Interviewer: The target is an FMN reductase from Armatimonas, possibly just one domain of it: MRHVTLIATSLDTSSKSQLLARHAATLLAERGIAHTLLDLRDSPELAEPLKQATHVIFAVPIYNYDVNAAAKQVIEDHGDALEGKTVGFLCQAGGQRSYMSILSFANALMLDFRCWIVPRFVYATGNDFDGDTPGENIRHRVAELVDSLLKGTP

The starting binder is a nanobody: EVQLVESGGGLVQPGGSLRLSCAASGFTVSTYNIAWFRQAPGKEREGVSGIHSGYDLTYYADSVKGRFTISSDNAKNTVYLQMNSLRPEDTAVYYCARTKRRIVYSTAPGFYDYWGKGTLVTVSS

Folding the sequences together gives this model.
């Protein structure tokens, strides 16, 4: 049975990557897909939710052209639990210049843990939000990611 | 001493309404996801609705959307499930449950660590 584990990785209360994860969870609920939402600010236990997952969505802030350190720590500590799983990304950044920065994290997942990387990702900046509300364009892109995640394990 | 006590179950005719209450003690409801599950005879326990008032988050199973409303009264440390337009297929034991620590929410019963004893709802003519 499919189970999607969503992990919001930002430790910063001002980061909007959590809002992307919440929207993706709403879409999974609408599609009747079992899922669990975790936020690293809560210091959750990760082993059991990752073991149960068939699919993982990382919602990450982009810092210094890479994912945040906490996201990297997840795969350092729990990469074996990610082995062979289908992975998608929801990225939030300050500007457009960093849009390719998720690829190093995706590469590590693919090569070290044989993850199946969904061949699209979401990249949002502050202009994609109205306050704490994801705008229509980014909500559409999140829906495309979720649908791709659910359709495709190659 | 974490406890969850359900009340408000009973016998109701189709189209009727009931309000279930989940009174919590030993923790603050606003810091956890509190969910209602139900189990009909011979069926697996299924998620109905949940609320995490700390994240301003509610969710509903598709089968109950538009008919059921979940809410919390944080001053009373209590979660409610208002059930309207009840149908015979809503007949079940309804359980209130709390997520394991530090989960925003989950649709899987295995991620809930404290459960109430349940309250029976029967929808029948």
């Amino acid at each position: 049975m499919r189970h999607v584990t969503l992990i919001a990785t930002s430790l910063d209360t001002s980061s909007k990557s959590q809002l992307l994860a919440r929207h993706a969870a709403t879409l999974l609920a609408e599609r009747g897909i079992a899922h669990t939402l975790l936020d690293l600010r809560d210091s959750p236990e990760l082993a059991e939710p990752l073991k149960q997952a068939t699919h993982v969505i990382f919602a990450v802030p982009i810092y210094n052209y890479d994912v945040n350190a906490a996201a990297k720590q997840v795969i350092e500590d729990h990469g074996d639990a990610l082995e062979g799983k289908t992975v998608g990304f929801l990225c939030q950044a300050g500007g457009q210049r960093s849009y390719m920065s998720i690829l190093s994290f995706a590469n590590a997942l693919m090569l070290d843990f044989r993850c199946w990387i969904v061949p699209r990702f979401v990249y949002a900046t502050g202009n994609d939000f109205d306050g704490d509300t994801p705008g229509e364009n980014i909500r559409h892109r999140v829906a495309e990611l979720v649908d791709s995640l659910l359709k495709g394990t190659p | 001493e974490v406890q969850l006590v359900e009340s408000g179950g009973g016998l109701v005719q189709p189209g009727g309404s009931l309000r279930l209450s989940c009174a919590a003690s030993g923790f603050t409801v606003s810091t956890y996801n509190i969910a209602w599950f139900r189990q009909a005879p011979g069926k697996e326990r299924e998620g109905v609705s949940g609320i995490h008032s700390g994240y301003d988050l509610t969710y509903y199973a598709d089968s109950v959307k538009g008919r059921f409303t979940i809410s919390s009264d944080n001053a009373k440390n209590t979660v409610y499930l208002q059930m309207n337009s009840l149908r015979p297929e809503d007949t079940a034991v309804y359980y209130c449950a709390r997520t394991k620590r530090r989960i925003v929410y989950s649709t899987a019963p295995g991620f809930y660590d404290y459960w109430g004893k349940g309250t029976l709802v029967t929808v029948s003519s």

Where does it sit?

Designer: Its CDR3 runs along the target's strand around His35 to Asp39 and reaches the neighboring helices, while CDR2 meets the target's Arg22 and Asp42. Numbering is sequential along each chain, with no antibody scheme. All structures and binding outcomes here are computed predictions, not experimental measurements. Each round edits the best design so far, which we call the reference.

Interviewer: The binder's Thr107 pairs backbones with the target's His35 and also hydrogen-bonds to that backbone through its side chain. Does T107L disrupt the association?

Designer: Yes, the predicted association is badly disrupted, and no reliable pose emerges. Leucine is bulkier and lacks a hydroxyl, so it probably cannot secure this end of the strand pairing.

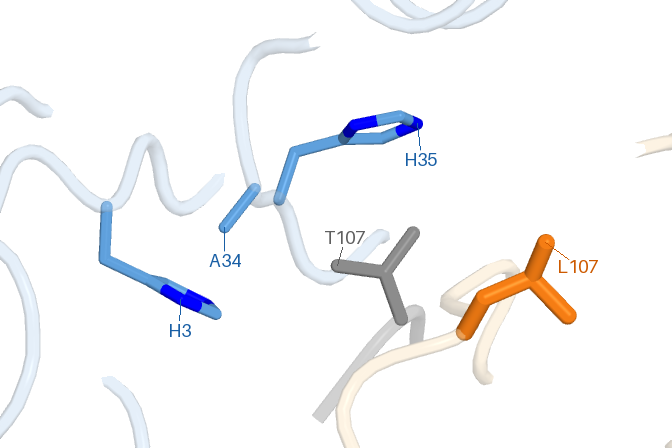
T107L laid onto the reference pose near target His3, Ala34 and His35, with the old side chain gray, the new one orange and target residues blue. The close-ups each come from a single predicted structure, whose polar contacts are dashed; the description keeps to bonds found in a majority of the models.

Interviewer: T107I changes the same threonine, and G110D replaces a CDR3 glycine that only grazes the target's Glu48. Which binds more strongly, variant or reference?

Designer: The reference is predicted to, by far. The variant has no dependable placement. Isoleucine keeps threonine's branching without its hydroxyl, and aspartate brings negative charge near a glutamate. Either could be responsible.

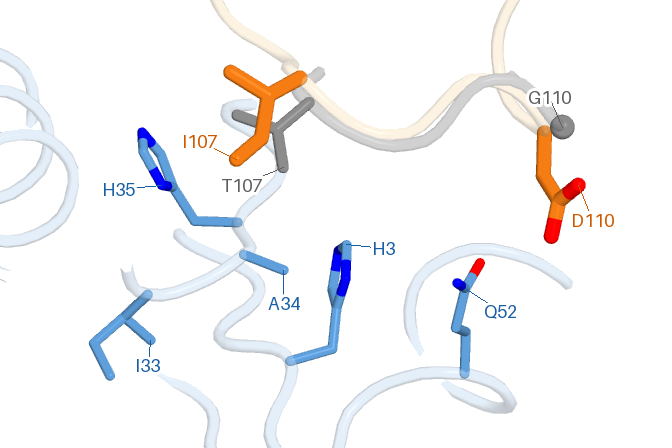
T107I and G110D laid onto the reference pose, with target His3, Ala34, His35 and Gln52.

Interviewer: The binder's Tyr105 rests against target Ala25, His35 and Leu37, hydrogen-bonding to His35 and pairing backbones with Leu37. Its Phe111 lies on target Glu48, Pro49 and Gln52. Does Y105V with F111Y weaken or strengthen the association?

Designer: It greatly weakens it in the prediction, leaving no credible complex. Valine may be too short to cover the target's His35, but I can't separate that from the added hydroxyl at 111.

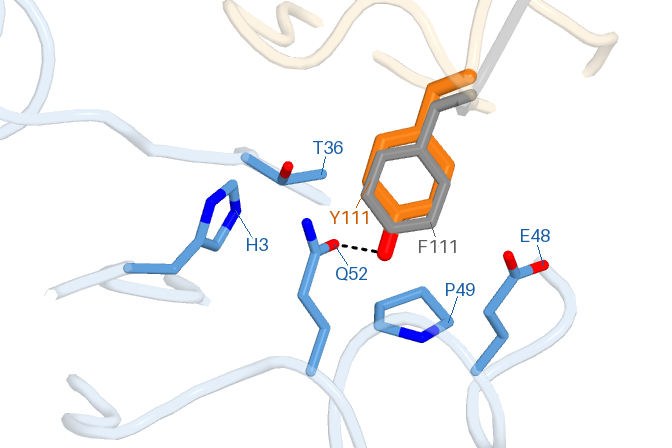
F111Y beside target Thr36, Glu48, Pro49 and Gln52.

Interviewer: The binder's Ser106 touches and hydrogen-bonds to target Thr36. Would I regret ordering S106N together with F111G, which removes the ring on target Pro49?

Designer: Probably, since predicted binding gets much worse and the pose is uncertain. Glycine leaves nothing to cover the helix, and asparagine may fit poorly in serine's place.

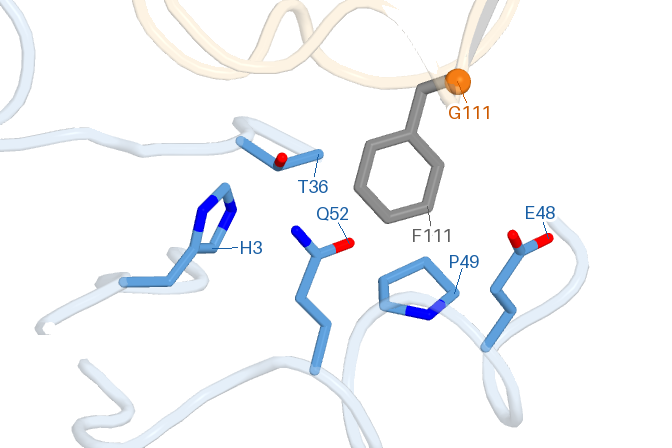
F111G laid onto the reference pose, with target Thr36, Glu48, Pro49 and Gln52.

Interviewer: In CDR2, Tyr55 leans on target Arg22, makes a backbone hydrogen bond to it, and hydrogen-bonds to Asp42. Would Y55F plus Y105I, replacing the ring on target His35, disrupt binding?

Designer: Yes, modelled binding is severely disrupted, with no trustworthy arrangement. The pair removes a hydroxyl at 55 and an aromatic surface at 105, and either loss might matter.

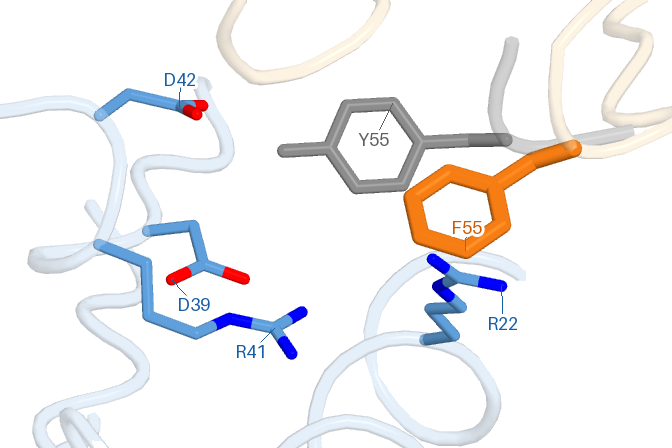
Y55F laid onto the reference pose, with target Arg22, Asp39, Arg41 and Asp42.

Interviewer: The binder's Arg102 lies along target Asp42, Ser43 and Pro44, hydrogen-bonding to the Asp42 backbone. Would you expect R102Y, with S106I at the contact with target Thr36, to help engagement?

Designer: No, it should hinder engagement greatly, and the prediction finds no convincing pose. A flexible positive side chain leaves an acidic neighborhood, and position 106 loses its hydroxyl. Both are plausible costs.

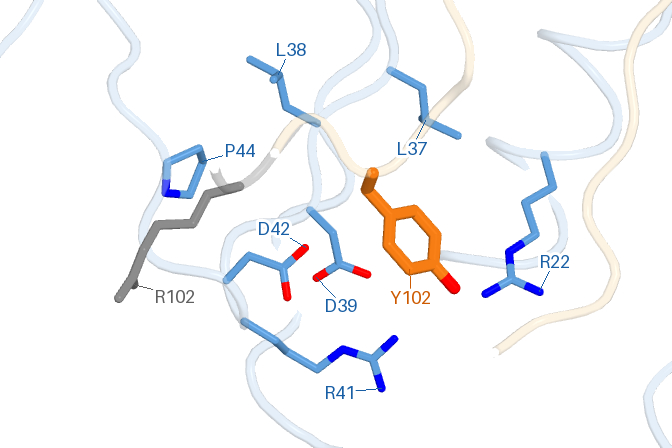
R102Y laid onto the reference pose, with target Asp39, Arg41, Asp42 and Pro44.

Interviewer: Y55S shrinks the binder's ring on target Arg22, and F111M swaps the one on Pro49 for a flexible chain. Do they disrupt the association?

Designer: Yes, the computed association is heavily disrupted, and the binder's position is unresolved. Flat packing surfaces disappear on both flanks of the site, though their separate costs are unknown.

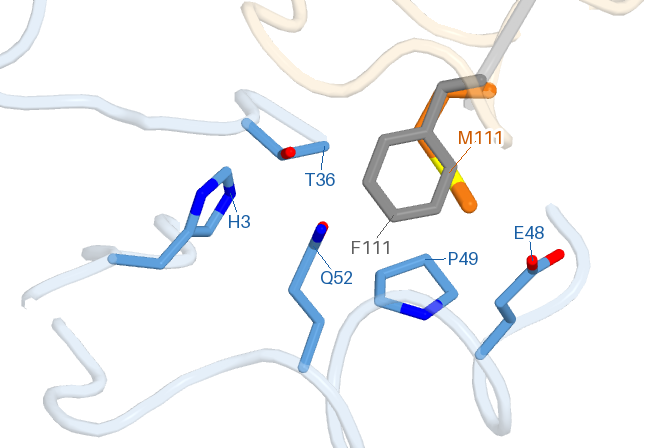
F111M near target Thr36, Glu48, Pro49 and Gln52.

Interviewer: The binder's Val104 pairs backbones with target Leu37 and touches Leu37, Leu38 and Asp39. Ser106 bonds to target Thr36. How does V104M with S106T rank against the reference?

Designer: They look equivalent in predicted binding, so the reference stays. Met104 keeps the pairing and touches target Gln18 and Leu37, while Thr106 keeps the hydrogen bond and packing with Thr36. Preserving the backbone pairing and a small hydroxyl side chain may be enough here.

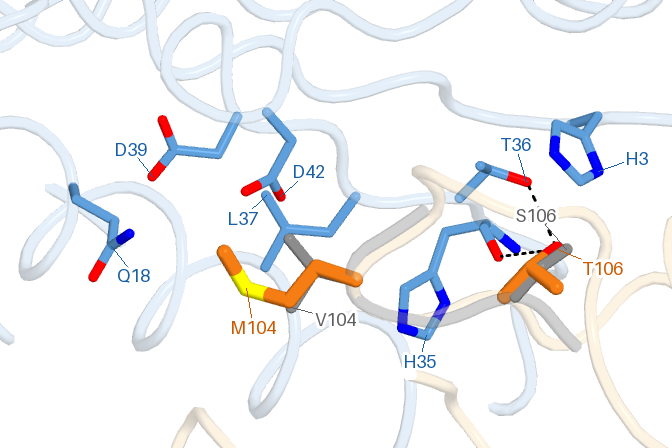
V104M and S106T with target Gln18, Thr36, Leu37 and Asp39.

Interviewer: Now F111Y comes alone, changing the ring on target Glu48, Pro49 and Gln52. Does it weaken or strengthen the association?

Designer: It weakens the predicted association sharply, and no firm pose remains. The hydroxyl alone is costly in this background, perhaps because it needs extra room and must shed water to fit.

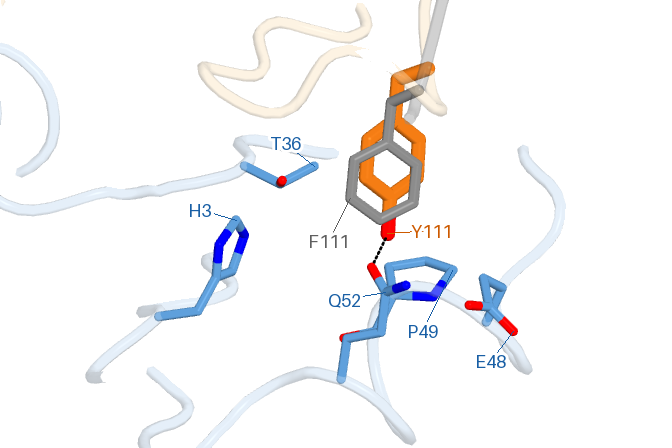
F111Y with target His3, Thr36, Glu48, Pro49 and Gln52.

Interviewer: Y105I and T107A change the binder residues that pair with target Leu37 and His35. Would I regret ordering that?

Designer: Probably. Predicted binding is far worse, without a reliable complex. Both backbones could still pair in principle, which suggests that the ring, the hydroxyl at 107, or both help hold the strand in place.

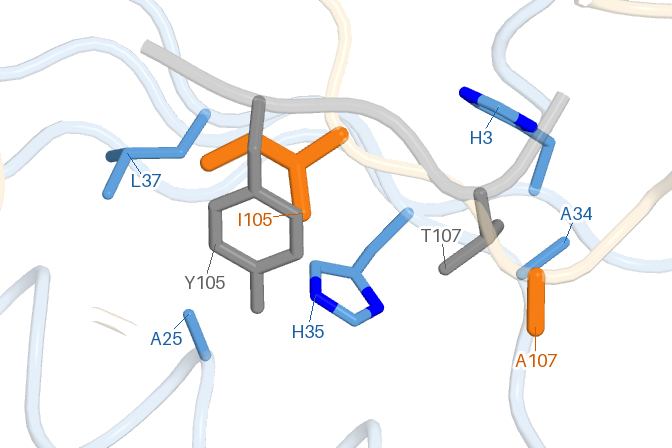
Y105I and T107A with target Ala25, Ala34, His35 and Leu37.

Interviewer: Thr99, in the binder's CDR3, has no consistent contact with the target. Would T99I disrupt binding?

Designer: No, it greatly enhances predicted binding, and the variant becomes the reference. Ile99 makes no consistent contact either, but the binder's framework residue Lys65 gains a salt bridge to target Glu30. Isoleucine might steady the loop from within, although the contacts don't establish that.

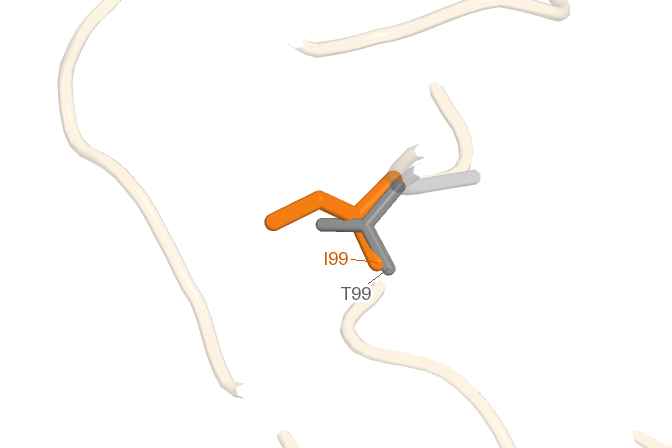
T99I, with no target residue close enough to be drawn.

Interviewer: The binder's Tyr59, in CDR2, has no stable target contact, and Phe111 still lies on the helix at target Pro49. Would you expect Y59N with F111Y to help?

Designer: No, predicted engagement is worse. Asn59 reaches target Ala29, Thr107 meets Ala34, and Tyr111 touches Pro49 and hydrogen-bonds to Gln52. However, the binder's Lys100 loses its salt bridge to target Glu48, Arg102 leaves Ser43, and Tyr105 leaves Ala25. The gains apparently don't repay the losses.

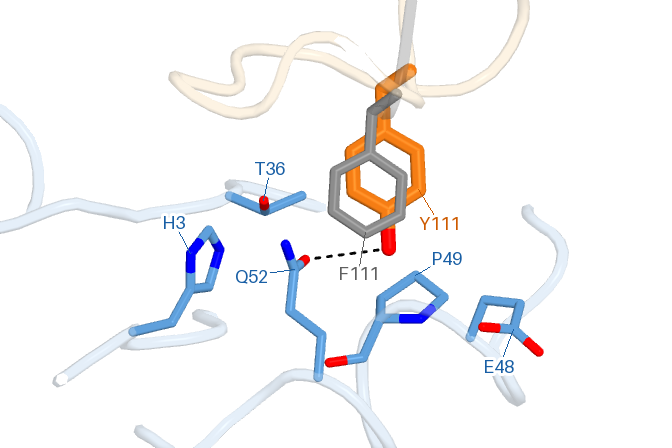
F111Y among target Thr36, Glu48, Pro49 and Gln52.

Interviewer: Does F111N, putting a small amide in place of that same ring, disrupt the association?

Designer: Yes, the modelled association is strongly disrupted. Asn111 only brushes target Thr36 and Gln52. The binder's Lys65 and Lys100 lose their salt bridges, and Tyr55 loses its bond to target Asp42. New contacts from Tyr59 to target Ala29 and Lys65 to the Glu30 backbone don't compensate. The ring probably helps seat the whole binder.

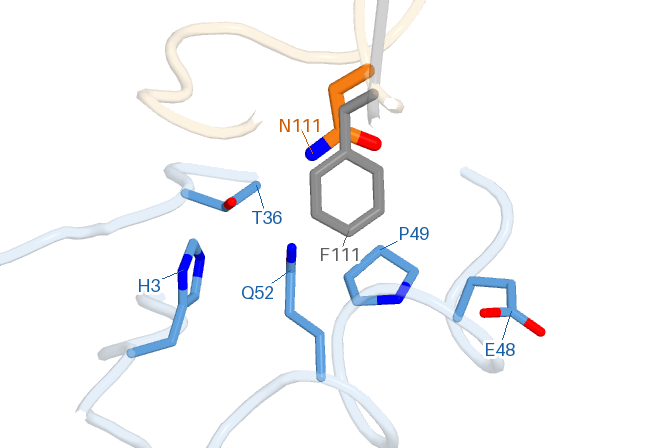
F111N near target Thr36, Glu48, Pro49 and Gln52.

Interviewer: Y55H changes the binder residue on target Arg22 and Asp42, and F111Y again changes the ring on Pro49. How do they rank against the reference?

Designer: The reference is predicted to bind more strongly. His55 keeps the hydrogen bonds but rests on target Asp39 instead of Arg22. Tyr111 keeps the helix packing and adds a bond to target Gln52. Either edit could be responsible, though that extra bond has not made any Tyr111 variant better.

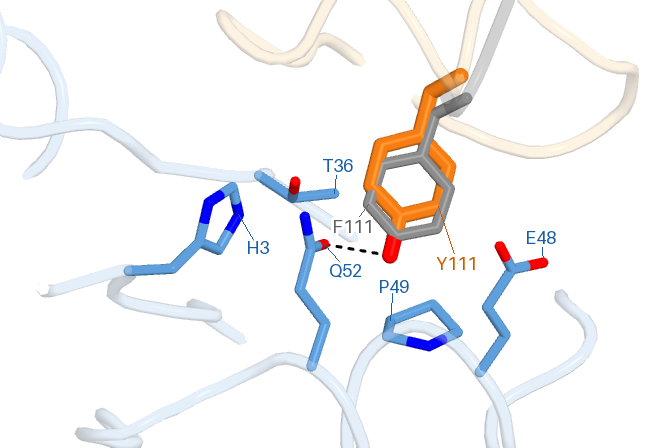
F111Y alongside target Glu48, Pro49 and Gln52.

Interviewer: The binder's Asn33, in CDR1, makes no lasting target contact, while Tyr105 covers target Ala25, His35 and Leu37. Does N33S with Y105H weaken or strengthen the association?

Designer: It strengthens the predicted association, and both edits enter the reference. His105 still touches and hydrogen-bonds to target His35 and pairs with Leu37, while Ser33 stays out of contact. The binder's Tyr55 loses its hydrogen bonds, and Lys65 trades its salt bridge for a bond to the target's Glu30 backbone. A smaller ring evidently suffices, but these contacts don't explain the gain or show which edit supplies it.

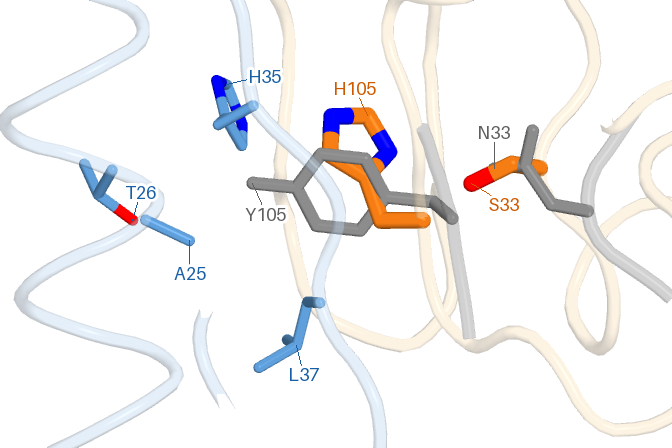
Y105H and N33S with target Ala25, Thr26, His35 and Leu37.

Interviewer: Val104 now touches target Leu37 and Leu38, and His105 bonds to target His35. Both pair backbones with Leu37. Would I regret ordering V104L with H105F?

Designer: No, predicted binding improves, and this becomes the reference. Both backbone pairings survive, with Leu104 against target Leu37 and Phe105 against His35. The side-chain hydrogen bond at 105 is gone, so it seems dispensable. Better nonpolar packing could explain the gain, but neither edit is isolated.

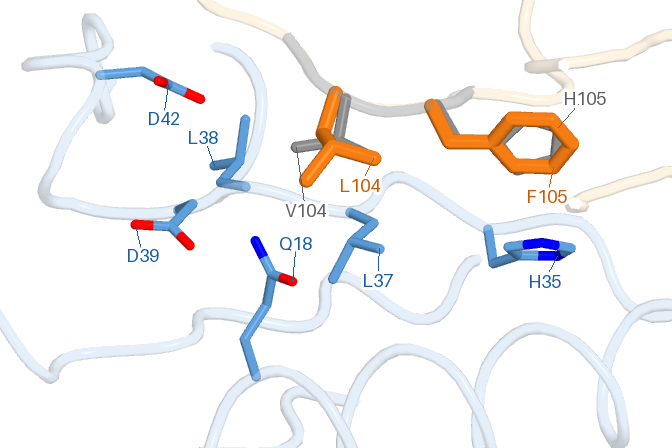
V104L and H105F with target Gln18, His35, Leu37 and Leu38.

Interviewer: The binder's Arg102 now rests on target Asp42 and Pro44, and Ile103 on Leu38. Would R102L with I103M disrupt binding?

Designer: Yes, predicted binding is badly disrupted. Met103 still meets target Leu38, but Leu102 hardly reaches Asp42, Ser43 or Pro44. That points toward the loss of arginine's length and charge, without clearing methionine.

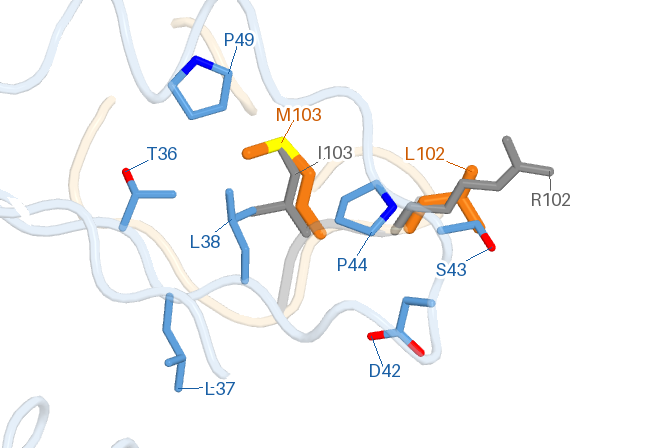
R102L and I103M with target Leu38, Asp42, Ser43 and Pro44.

Interviewer: Which design comes out best overall?

Designer: The one carrying N33S, T99I, V104L and Y105F. It is predicted to bind far better than the start, with a confidently modelled interface: EVQLVESGGGLVQPGGSLRLSCAASGFTVSTYSIAWFRQAPGKEREGVSGIHSGYDLTYYADSVKGRFTISSDNAKNTVYLQMNSLRPEDTAVYYCARIKRRILFSTAPGFYDYWGKGTLVTVSS

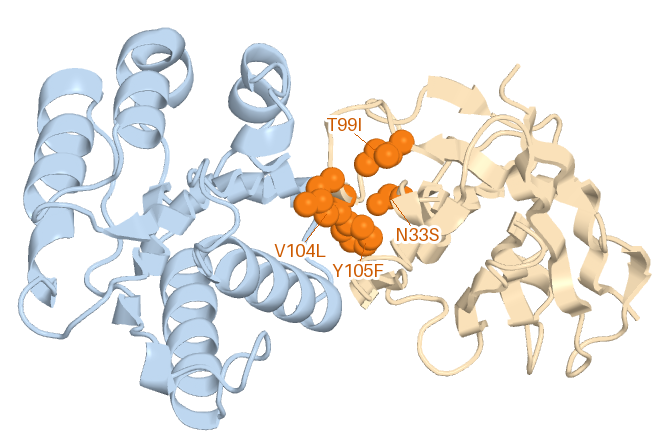
The whole final complex, with the target pale blue, the binder pale orange and side chains that differ from the start as orange spheres.

Interviewer: What does this target want from a binder?

Designer: The predictions favor a CDR3 that pairs its backbone with the target's His35 to Leu37 through binder positions 104, 105 and 107. They favor a nonpolar side chain such as leucine at 104, a ring at 105 against target His35, serine or threonine at 106 for Thr36, and threonine at 107.

Around that strand, the best design holds Phe111 on the target's Pro49 helix, Ile103 on Leu38, and Arg102 by Asp42 and Pro44. The binder's Tyr55 and Leu57 rest on target Arg22, and Lys65 bonds to the backbone of Ala29 and Glu30. Isoleucine is favored at 99 despite making no steady contact.

The clearest things to avoid are leucine at 107 and tyrosine or asparagine at 111. Removing the ring at 105 or the arginine at 102 also looks risky, though that evidence comes only from paired edits.